# Side-chain replacements in an antibody Fv modelled against a bacterial GNAT family acetyltransferase

Target, a bacterial GNAT family acetyltransferase (possibly one domain; residues unprefixed): MFTLALVKKECFCGSFGDMRYRLCKEEEKLCASVYPEPYCWEATPEEQKQSEYFDLSDEGIEQAVAWLNQKYKENFSD

Starting Fv (heavy chain HC and light chain LC, each numbered sequentially): VH: DVQLQESGPSLVKPSQTLSLTCSVTGDSFRSRSRSWIRKFPGNRLEYMGYVRRKKGTEYNPSLKSRISITRDTSKNQYYLDLNSVTTEDTATYYCANASLEYWGQGTLVTVSA VL: DIVLTQSPATLSVTPGNSVSLSCRASQSVKYYLHWYQQKSHESPRLLIKFASNLESGIPSRFSGSGSGTDFTLSINSVETEDFGMYFCQQDFSEPETFGGGTKLEIK

Folding the sequences together gives this model.
Amino acid sequence: MFTLALVKKECFCGSFGDMRYRLCKEEEKLCASVYPEPYCWEATPEEQKQSEYFDLSDEGIEQAVAWLNQKYKENFSD
Amino acid sequence: DVQLQESGPSLVKPSQTLSLTCSVTGDSFRSRSRSWIRKFPGNRLEYMGYVRRKKGTEYNPSLKSRISITRDTSKNQYYLDLNSVTTEDTATYYCANASLEYWGQGTLVTVSA
Amino acid sequence: DIVLTQSPATLSVTPGNSVSLSCRASQSVKYYLHWYQQKSHESPRLLIKFASNLESGIPSRFSGSGSGTDFTLSINSVETEDFGMYFCQQDFSEPETFGGGTKLEIK
Repeated sequence: MFTLALVKKECFCGSFGDMRYRLCKEEEKLCASVYPEPYCWEATPEEQKQSEYFDLSDEGIEQAVAWLNQKYKENFSD
Repeated sequence: DVQLQESGPSLVKPSQTLSLTCSVTGDSFRSRSRSWIRKFPGNRLEYMGYVRRKKGTEYNPSLKSRISITRDTSKNQYYLDLNSVTTEDTATYYCANASLEYWGQGTLVTVSA
Repeated sequence: DIVLTQSPATLSVTPGNSVSLSCRASQSVKYYLHWYQQKSHESPRLLIKFASNLESGIPSRFSGSGSGTDFTLSINSVETEDFGMYFCQQDFSEPETFGGGTKLEIK
């Protein structure tokens, strides 16, 4: 479970199936990102990364989770 | 960026199968699922279903017995087959990515005897 | 199926005035509610995703609010290019569904 307090302090990384994801504070926004296996974020080609920005708020965290679920369905589920 | 184009016959007779192709060009590393949507006369939109990056499909239950969505990854093409059409299937048909962020131009299909 | 009810069906407005369009869901869709514009002879254009997140390239006069079952699209100072159909769409529960639309027309 992601909380606003924790996201303000550290970048969260994880995976769900083939989808790797990040939730990070960037400036005063919440940045959600997805990218495929097998490489780490830094080694993954930029054209394979997708990011979306949300308000740094409890609402923004819920919207970011919705976005992550949508991206999983779109390009990583089967 | 990514471009989608629907193609196929504009007139289909009742009881036949409506078959459409969605051709995809441009960079699509981030989106491999494709959806089909149709718009009836009178501005009603209906989500028809989608095919996932491999073989998985999800169809609107209202169409499940008649619809098939398939893909040919080597041609970057996606296909809609709708069986046993009636005049009520007259609509503009669109393909789009699964999150409906970008859409093809649409193609009008008229079902008429 | 989740029914999305849009109101009003038609909204007449003089350019420069502001309007709000309503979309109500028959059950909660959380933030999985998106707004589209469709002008005559064009494909739908995504305006707002996840209730309030403005799509890149969409003018800032468009905004969205709400969650759960009650959602609003607002257009501040309507421009002549804004006239057309507006649809809400949910992808929380399958099958995905659209609202019946609101026609925005010149008064």

All structures, and the effect of every replacement on binding, were computed rather than measured.

## 1. HC R53K and LC N53P

HC R53, in CDR-H2, formed a salt bridge with D18, lay against F76 and hydrogen-bonded to its backbone. LC N53, in CDR-L2, hydrogen-bonded to E52 and touched F54. Incorporating HC R53K and LC N53P was predicted to reduce affinity sharply.

The complex could not be modelled reliably. Lysine lacks arginine's forked hydrogen-bonding group, and proline removes an amide while constraining the backbone, so either could have been responsible.

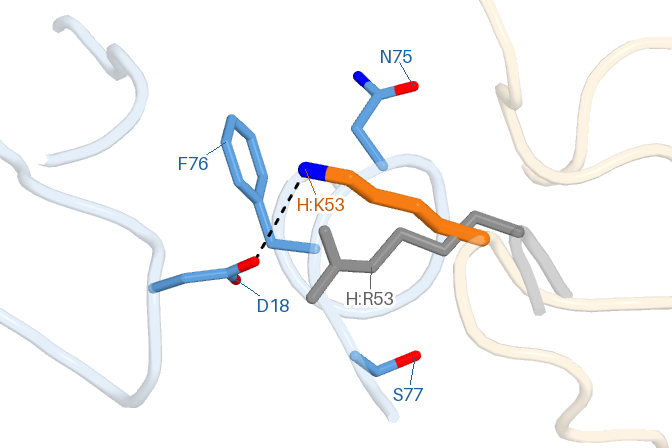
HC R53K beside target D18, N75, F76 and S77, with the old side chain gray, the new one orange and target residues blue. The close-ups each come from a single predicted structure, whose polar contacts are dashed; some don't hold up in repeat predictions, and the text doesn't count them.

## 2. LC F50W

LC F50, in CDR-L2, rested against the helical residues Q63, A66, W67 and Q70, and its backbone hydrogen-bonded to Q63. The LC F50W variant looked like a much worse binder than the running best in the prediction.

No dependable binding geometry emerged. The larger indole may not have fitted a surface that phenylalanine already covered closely.

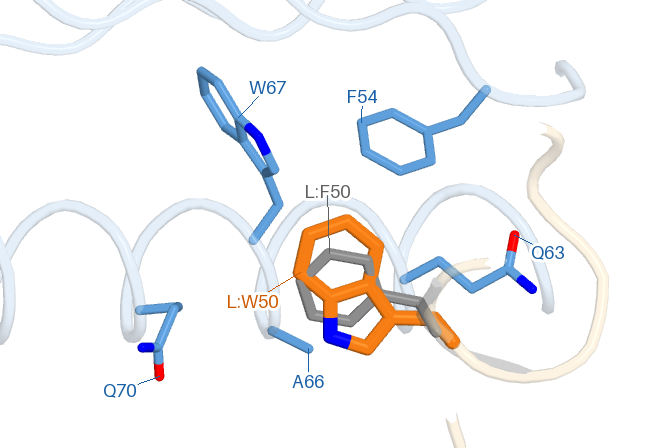
LC F50W with target F54, Q63, A66, W67 and Q70.

## 3. HC N97Y

HC N97, in CDR-H3, hydrogen-bonded to E74 on a target helix. Predicted binding by the HC N97Y variant trailed that of the running best by a wide margin.

The antibody's placement became uncertain. Tyrosine can donate a hydrogen bond, but its hydroxyl sits at the end of a bulky ring and probably could not stand in for the compact amide.

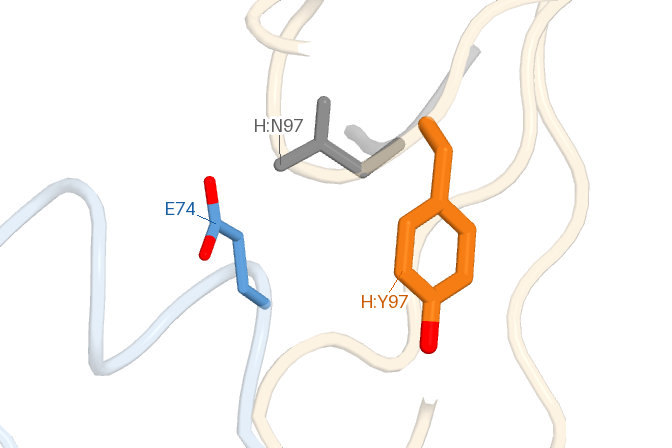
HC N97Y with target E74.

## 4. LC S52N

LC S52, in CDR-L2, hydrogen-bonded to Q63. The computed effect of LC S52N on binding, judged against the running best, was a reduction.

Asparagine kept the bond to Q63, but LC Y32 lost its hydrogen bond to N69. Accommodating the longer side chain may have shifted the light chain along the helix.

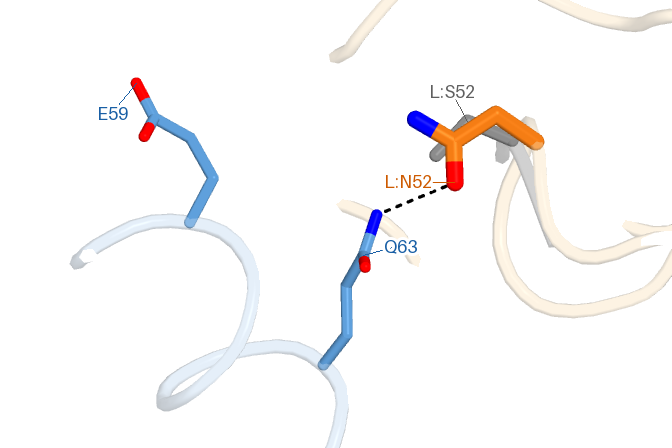
LC S52N with target E59 and Q63.

## 5. HC N97E and HC S99G

Both CDR-H3 residues hydrogen-bonded to E74, and HC S99 also touched Q70. With HC N97E and HC S99G, the complex was expected to form far less readily.

The prediction gave no trustworthy arrangement of the partners. Glutamate would bring a negative charge near E74, while glycine would remove a hydroxyl and loosen the loop, but their contributions could not be separated.

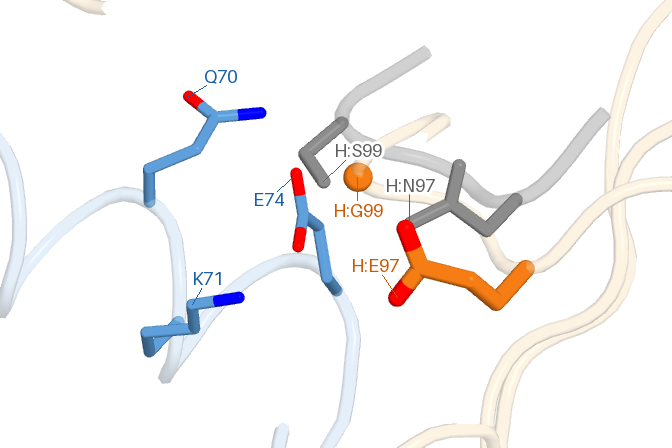
HC N97E and HC S99G with target Q70, K71 and E74.

## 6. HC A98N

HC A98, in CDR-H3, touched only E74. Modelled binding to the target under HC A98N was improved.

Asparagine contacted K73 as well as E74, without a new hydrogen bond of its own. The gain therefore probably came from covering more of the helix than a methyl group could. This design became the running best.

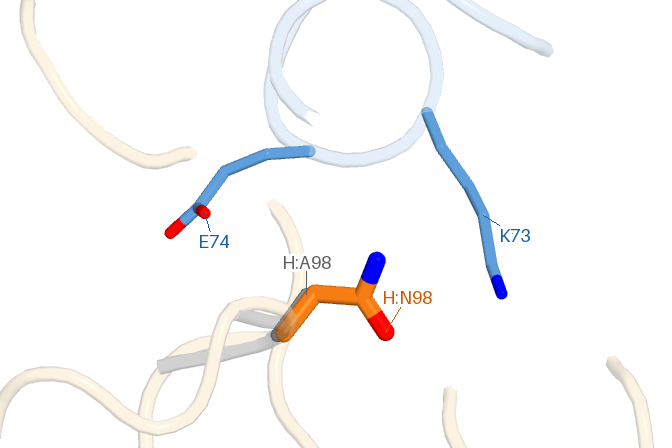
HC A98N with target K73 and E74.

## 7. HC R52K and LC F92R

HC R52, in CDR-H2, hydrogen-bonded to S77 and lay against S77 and D78 at the target's C-terminal end. LC F92, in CDR-L3, had no persistent target contact. Incorporating HC R52K and LC F92R was predicted to boost affinity.

HC K52 touched only D78, and LC R92 made no lasting contact either. A salt bridge from HC K54 to D78 and a backbone hydrogen bond from HC S99 to E74 disappeared. The contacts did not explain the gain, and neither replacement could be credited alone. Both were carried forward with HC N98.

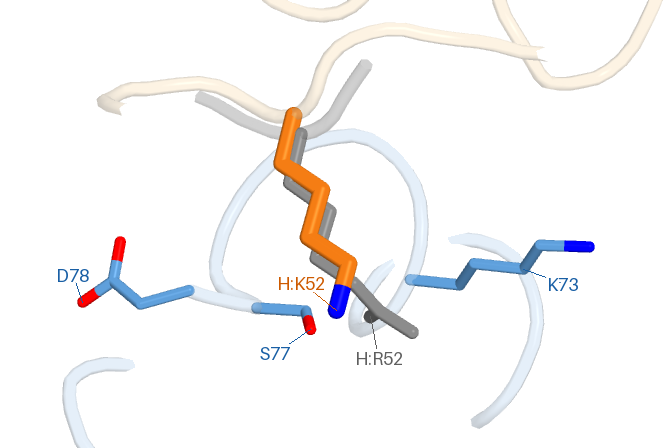
HC R52K with target K73, S77 and D78.

## 8. HC Y50F

HC Y50, in CDR-H2, leaned on K73. The HC Y50F variant looked like a worse binder than the running best when modelled.

Phenylalanine still touched K73, so the contacts offered no explanation. The missing hydroxyl may have mattered for solvation or for the antibody's own structure.

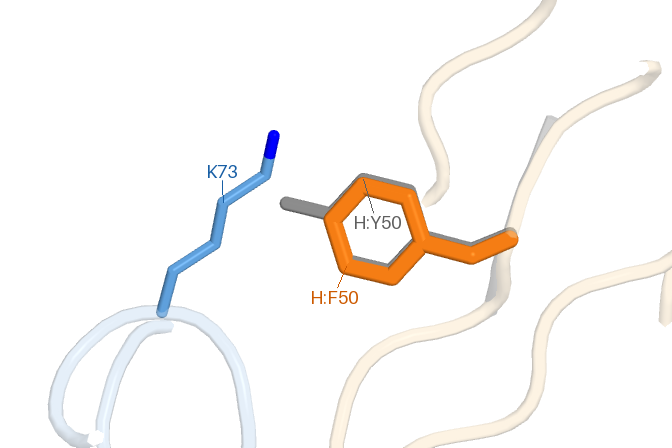
HC Y50F with target K73.

## 9. HC N97K

In the running best, HC N97 both touched and hydrogen-bonded to E74. Computed binding by the HC N97K variant fell far short of that of the running best.

Despite its complementary charge, lysine made no sustained contact with the target. HC R53 gained contact with N75 and a hydrogen bond to its backbone, while HC F29 lost contact with Q48. Placement of the donor group appeared to matter more here than charge.

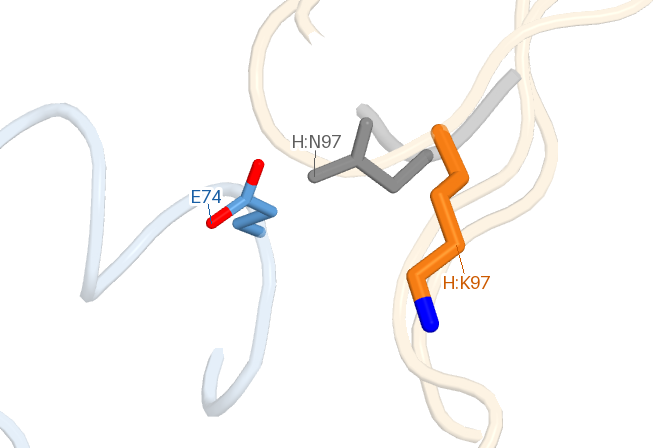
HC N97K with target E74.

## 10. LC S52T

LC S52 still hydrogen-bonded to Q63. The predicted effect of LC S52T on binding, judged against the running best, was essentially neutral.

Threonine preserved that bond. HC S31 gained contact with E74, and LC N53 lost its hydrogen bond to E52. Together with design 4, this suggested that a short hydroxyl side chain suited the position better than an amide. Serine was retained.

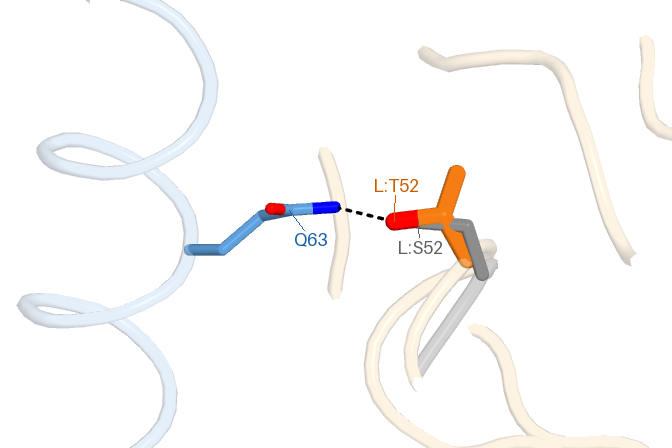
LC S52T with target Q63.

## 11. LC Y31N

LC Y31, in CDR-L1, lay across the helical residues E59, E62 and Q63. With LC Y31N, the complex was predicted to form much less readily.

Asparagine only grazed E62, Q63 and A66, and the hydrogen bond from LC N53 to E52 was lost. Although this patch is polar, it apparently needed the reach and broad face of the ring.

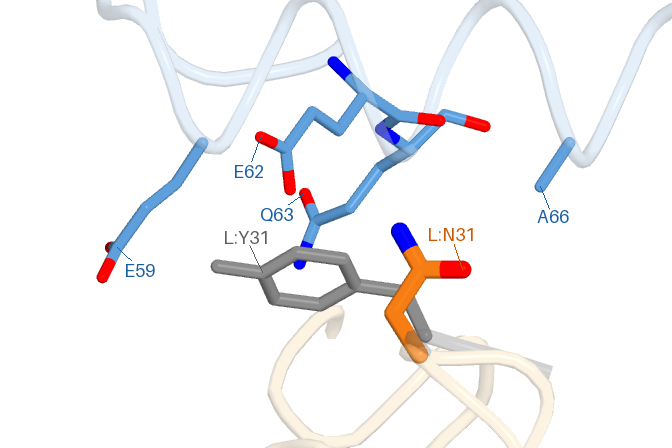
LC Y31N with target E59, E62, Q63 and A66.

## 12. HC R32L

HC R32, in CDR-H1, hydrogen-bonded to N75 through its backbone. Predicted binding to the target under HC R32L was impaired.

Leucine kept that bond and added contact with N75, so the contacts did not account for the decline. Removing a positive charge near an acidic surface was one possible cause.

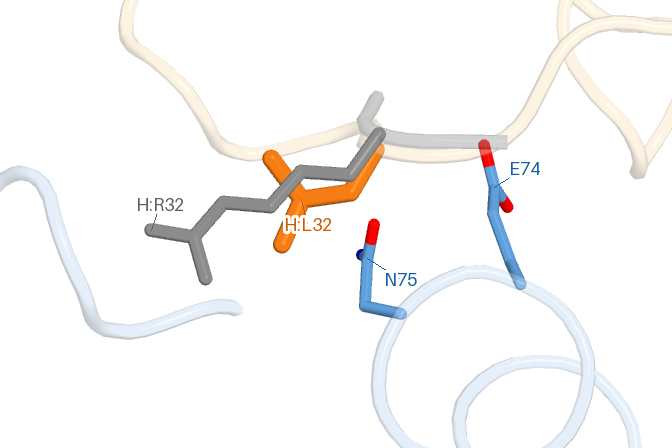
HC R32L with target E74 and N75.

## 13. HC S31I and HC R53W

HC S31, in CDR-H1, brushed E74 and N75. HC R53 formed salt bridges with D18 and D78, touched F76 and hydrogen-bonded to its backbone. Incorporating HC S31I and HC R53W was expected to reduce affinity greatly.

Isoleucine made only marginal contact with N75, as did tryptophan with N75 and S77. HC K54 gained a salt bridge to D18, and LC E55 came close to the like-charged E52. Loss of the arginine's interactions was a plausible cause, although the isoleucine could also have contributed.

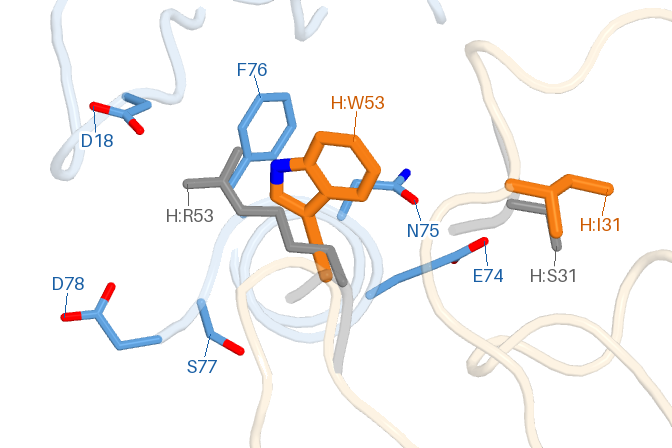
HC S31I and HC R53W with target D18, E74, N75, F76, S77 and D78.

## 14. HC N97T

HC N97 remained against E74 and hydrogen-bonded to it. In the model, the HC N97T variant looked like a far worse binder than the running best.

Threonine held no stable target contact. HC R53 exchanged its hydrogen bond to the F76 backbone for one to the N75 backbone. HC K54 paired with D18, and HC E101 no longer sat close to E74, but these changes evidently did not compensate. With even a small polar substitute failing, the site seemed to require asparagine's particular length and shape.

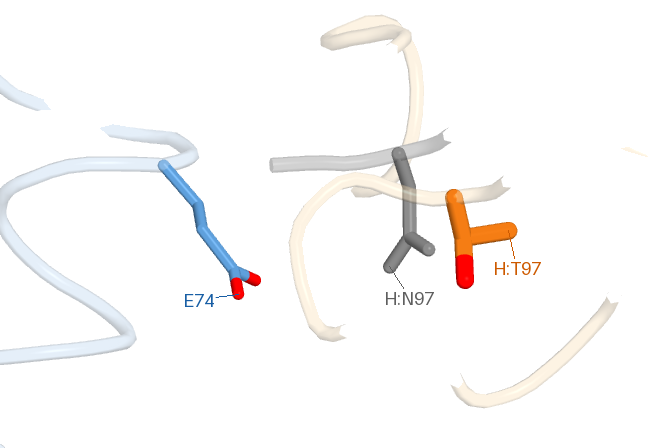
HC N97T with target E74.

## 15. HC N98F

HC N98, introduced in design 6, touched E74 in the running best. Predicted binding by the HC N98F variant surpassed that of the running best.

Phenylalanine spread across Q70, K73 and E74, and its backbone hydrogen-bonded to E74. HC F29 gained contacts with Q50 and N75, and HC S33 hydrogen-bonded to the K73 backbone, while K73 lost its contact with HC Y50 and its salt bridge to LC E96. The ring probably covered the aliphatic portions of these long polar side chains well enough to outweigh the losses. This design became the running best.

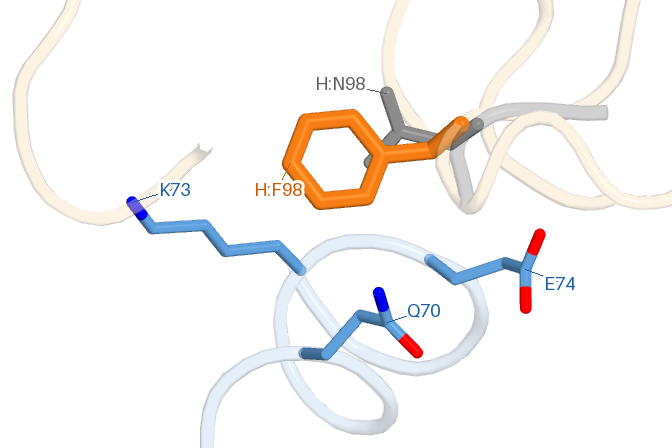
HC N98F with target Q70, K73 and E74.

## 16. HC K52R and HC F98A

HC K52 now touched S77 and D78, while HC F98 covered Q70, K73 and E74. The computed effect of restoring the starting residues through HC K52R and HC F98A, judged against the running best, was a large reduction.

Arginine regained its hydrogen bond to S77, and K73 recovered its contacts with HC Y50 and LC E96. However, alanine touched only E74, HC F29 lost contact with N75, and hydrogen bonds from HC R32 to N75 and between the HC R53 and S77 backbones disappeared. Designs 6 and 15 suggested that removing the ring contributed, although the share due to HC K52R remained unresolved.

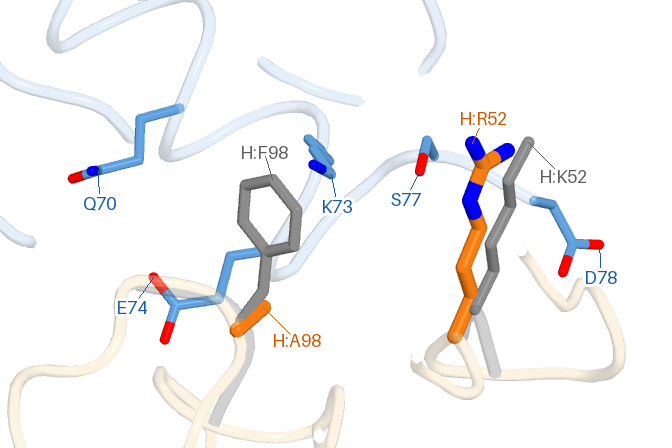
HC K52R and HC F98A with target Q70, K73, E74, S77 and D78.

## Final design and target preferences

Design 15 was the overall best, carrying HC R52K, HC A98F and LC F92R. It was predicted to bind far better than the starting Fv, and its interface was modelled with confidence.

Final sequence: VH: DVQLQESGPSLVKPSQTLSLTCSVTGDSFRSRSRSWIRKFPGNRLEYMGYVKRKKGTEYNPSLKSRISITRDTSKNQYYLDLNSVTTEDTATYYCANFSLEYWGQGTLVTVSA VL: DIVLTQSPATLSVTPGNSVSLSCRASQSVKYYLHWYQQKSHESPRLLIKFASNLESGIPSRFSGSGSGTDFTLSINSVETEDFGMYFCQQDRSEPETFGGGTKLEIK

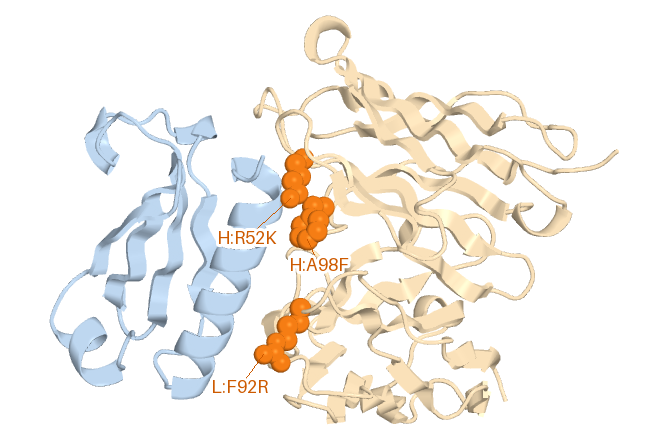
The whole final complex, with the target pale blue, the binder pale orange and side chains that differ from the start shown as orange spheres.

The predictions favored an interface centred on the target's helical surface from E59 to F76. At E74 they favored a precisely placed amide at HC 97, alongside hydrogen bonds from HC S33 and HC S99. HC 98 benefited from greater coverage of Q70, K73 and E74, with phenylalanine preferred to asparagine and asparagine to alanine. Further along the helix, they favored tyrosine at LC 31, phenylalanine at LC 50, and serine or threonine at LC 52 beside Q63.

Around D18 and the C-terminal residues, the preferred design was basic, with arginine at HC 53 and lysine at HC 52, although replacements at these positions were tested only in pairs. HC R32 and HC Y50 were also worth keeping, for reasons their contacts did not reveal.

The predictions argued against replacing HC N97, even with a complementary charge, and against enlarging LC F50, shrinking LC Y31 or placing asparagine at LC 52. Added bulk was favored at HC 98, where it reached more of the helix while the neighbouring hydrogen bonds to E74 stayed intact.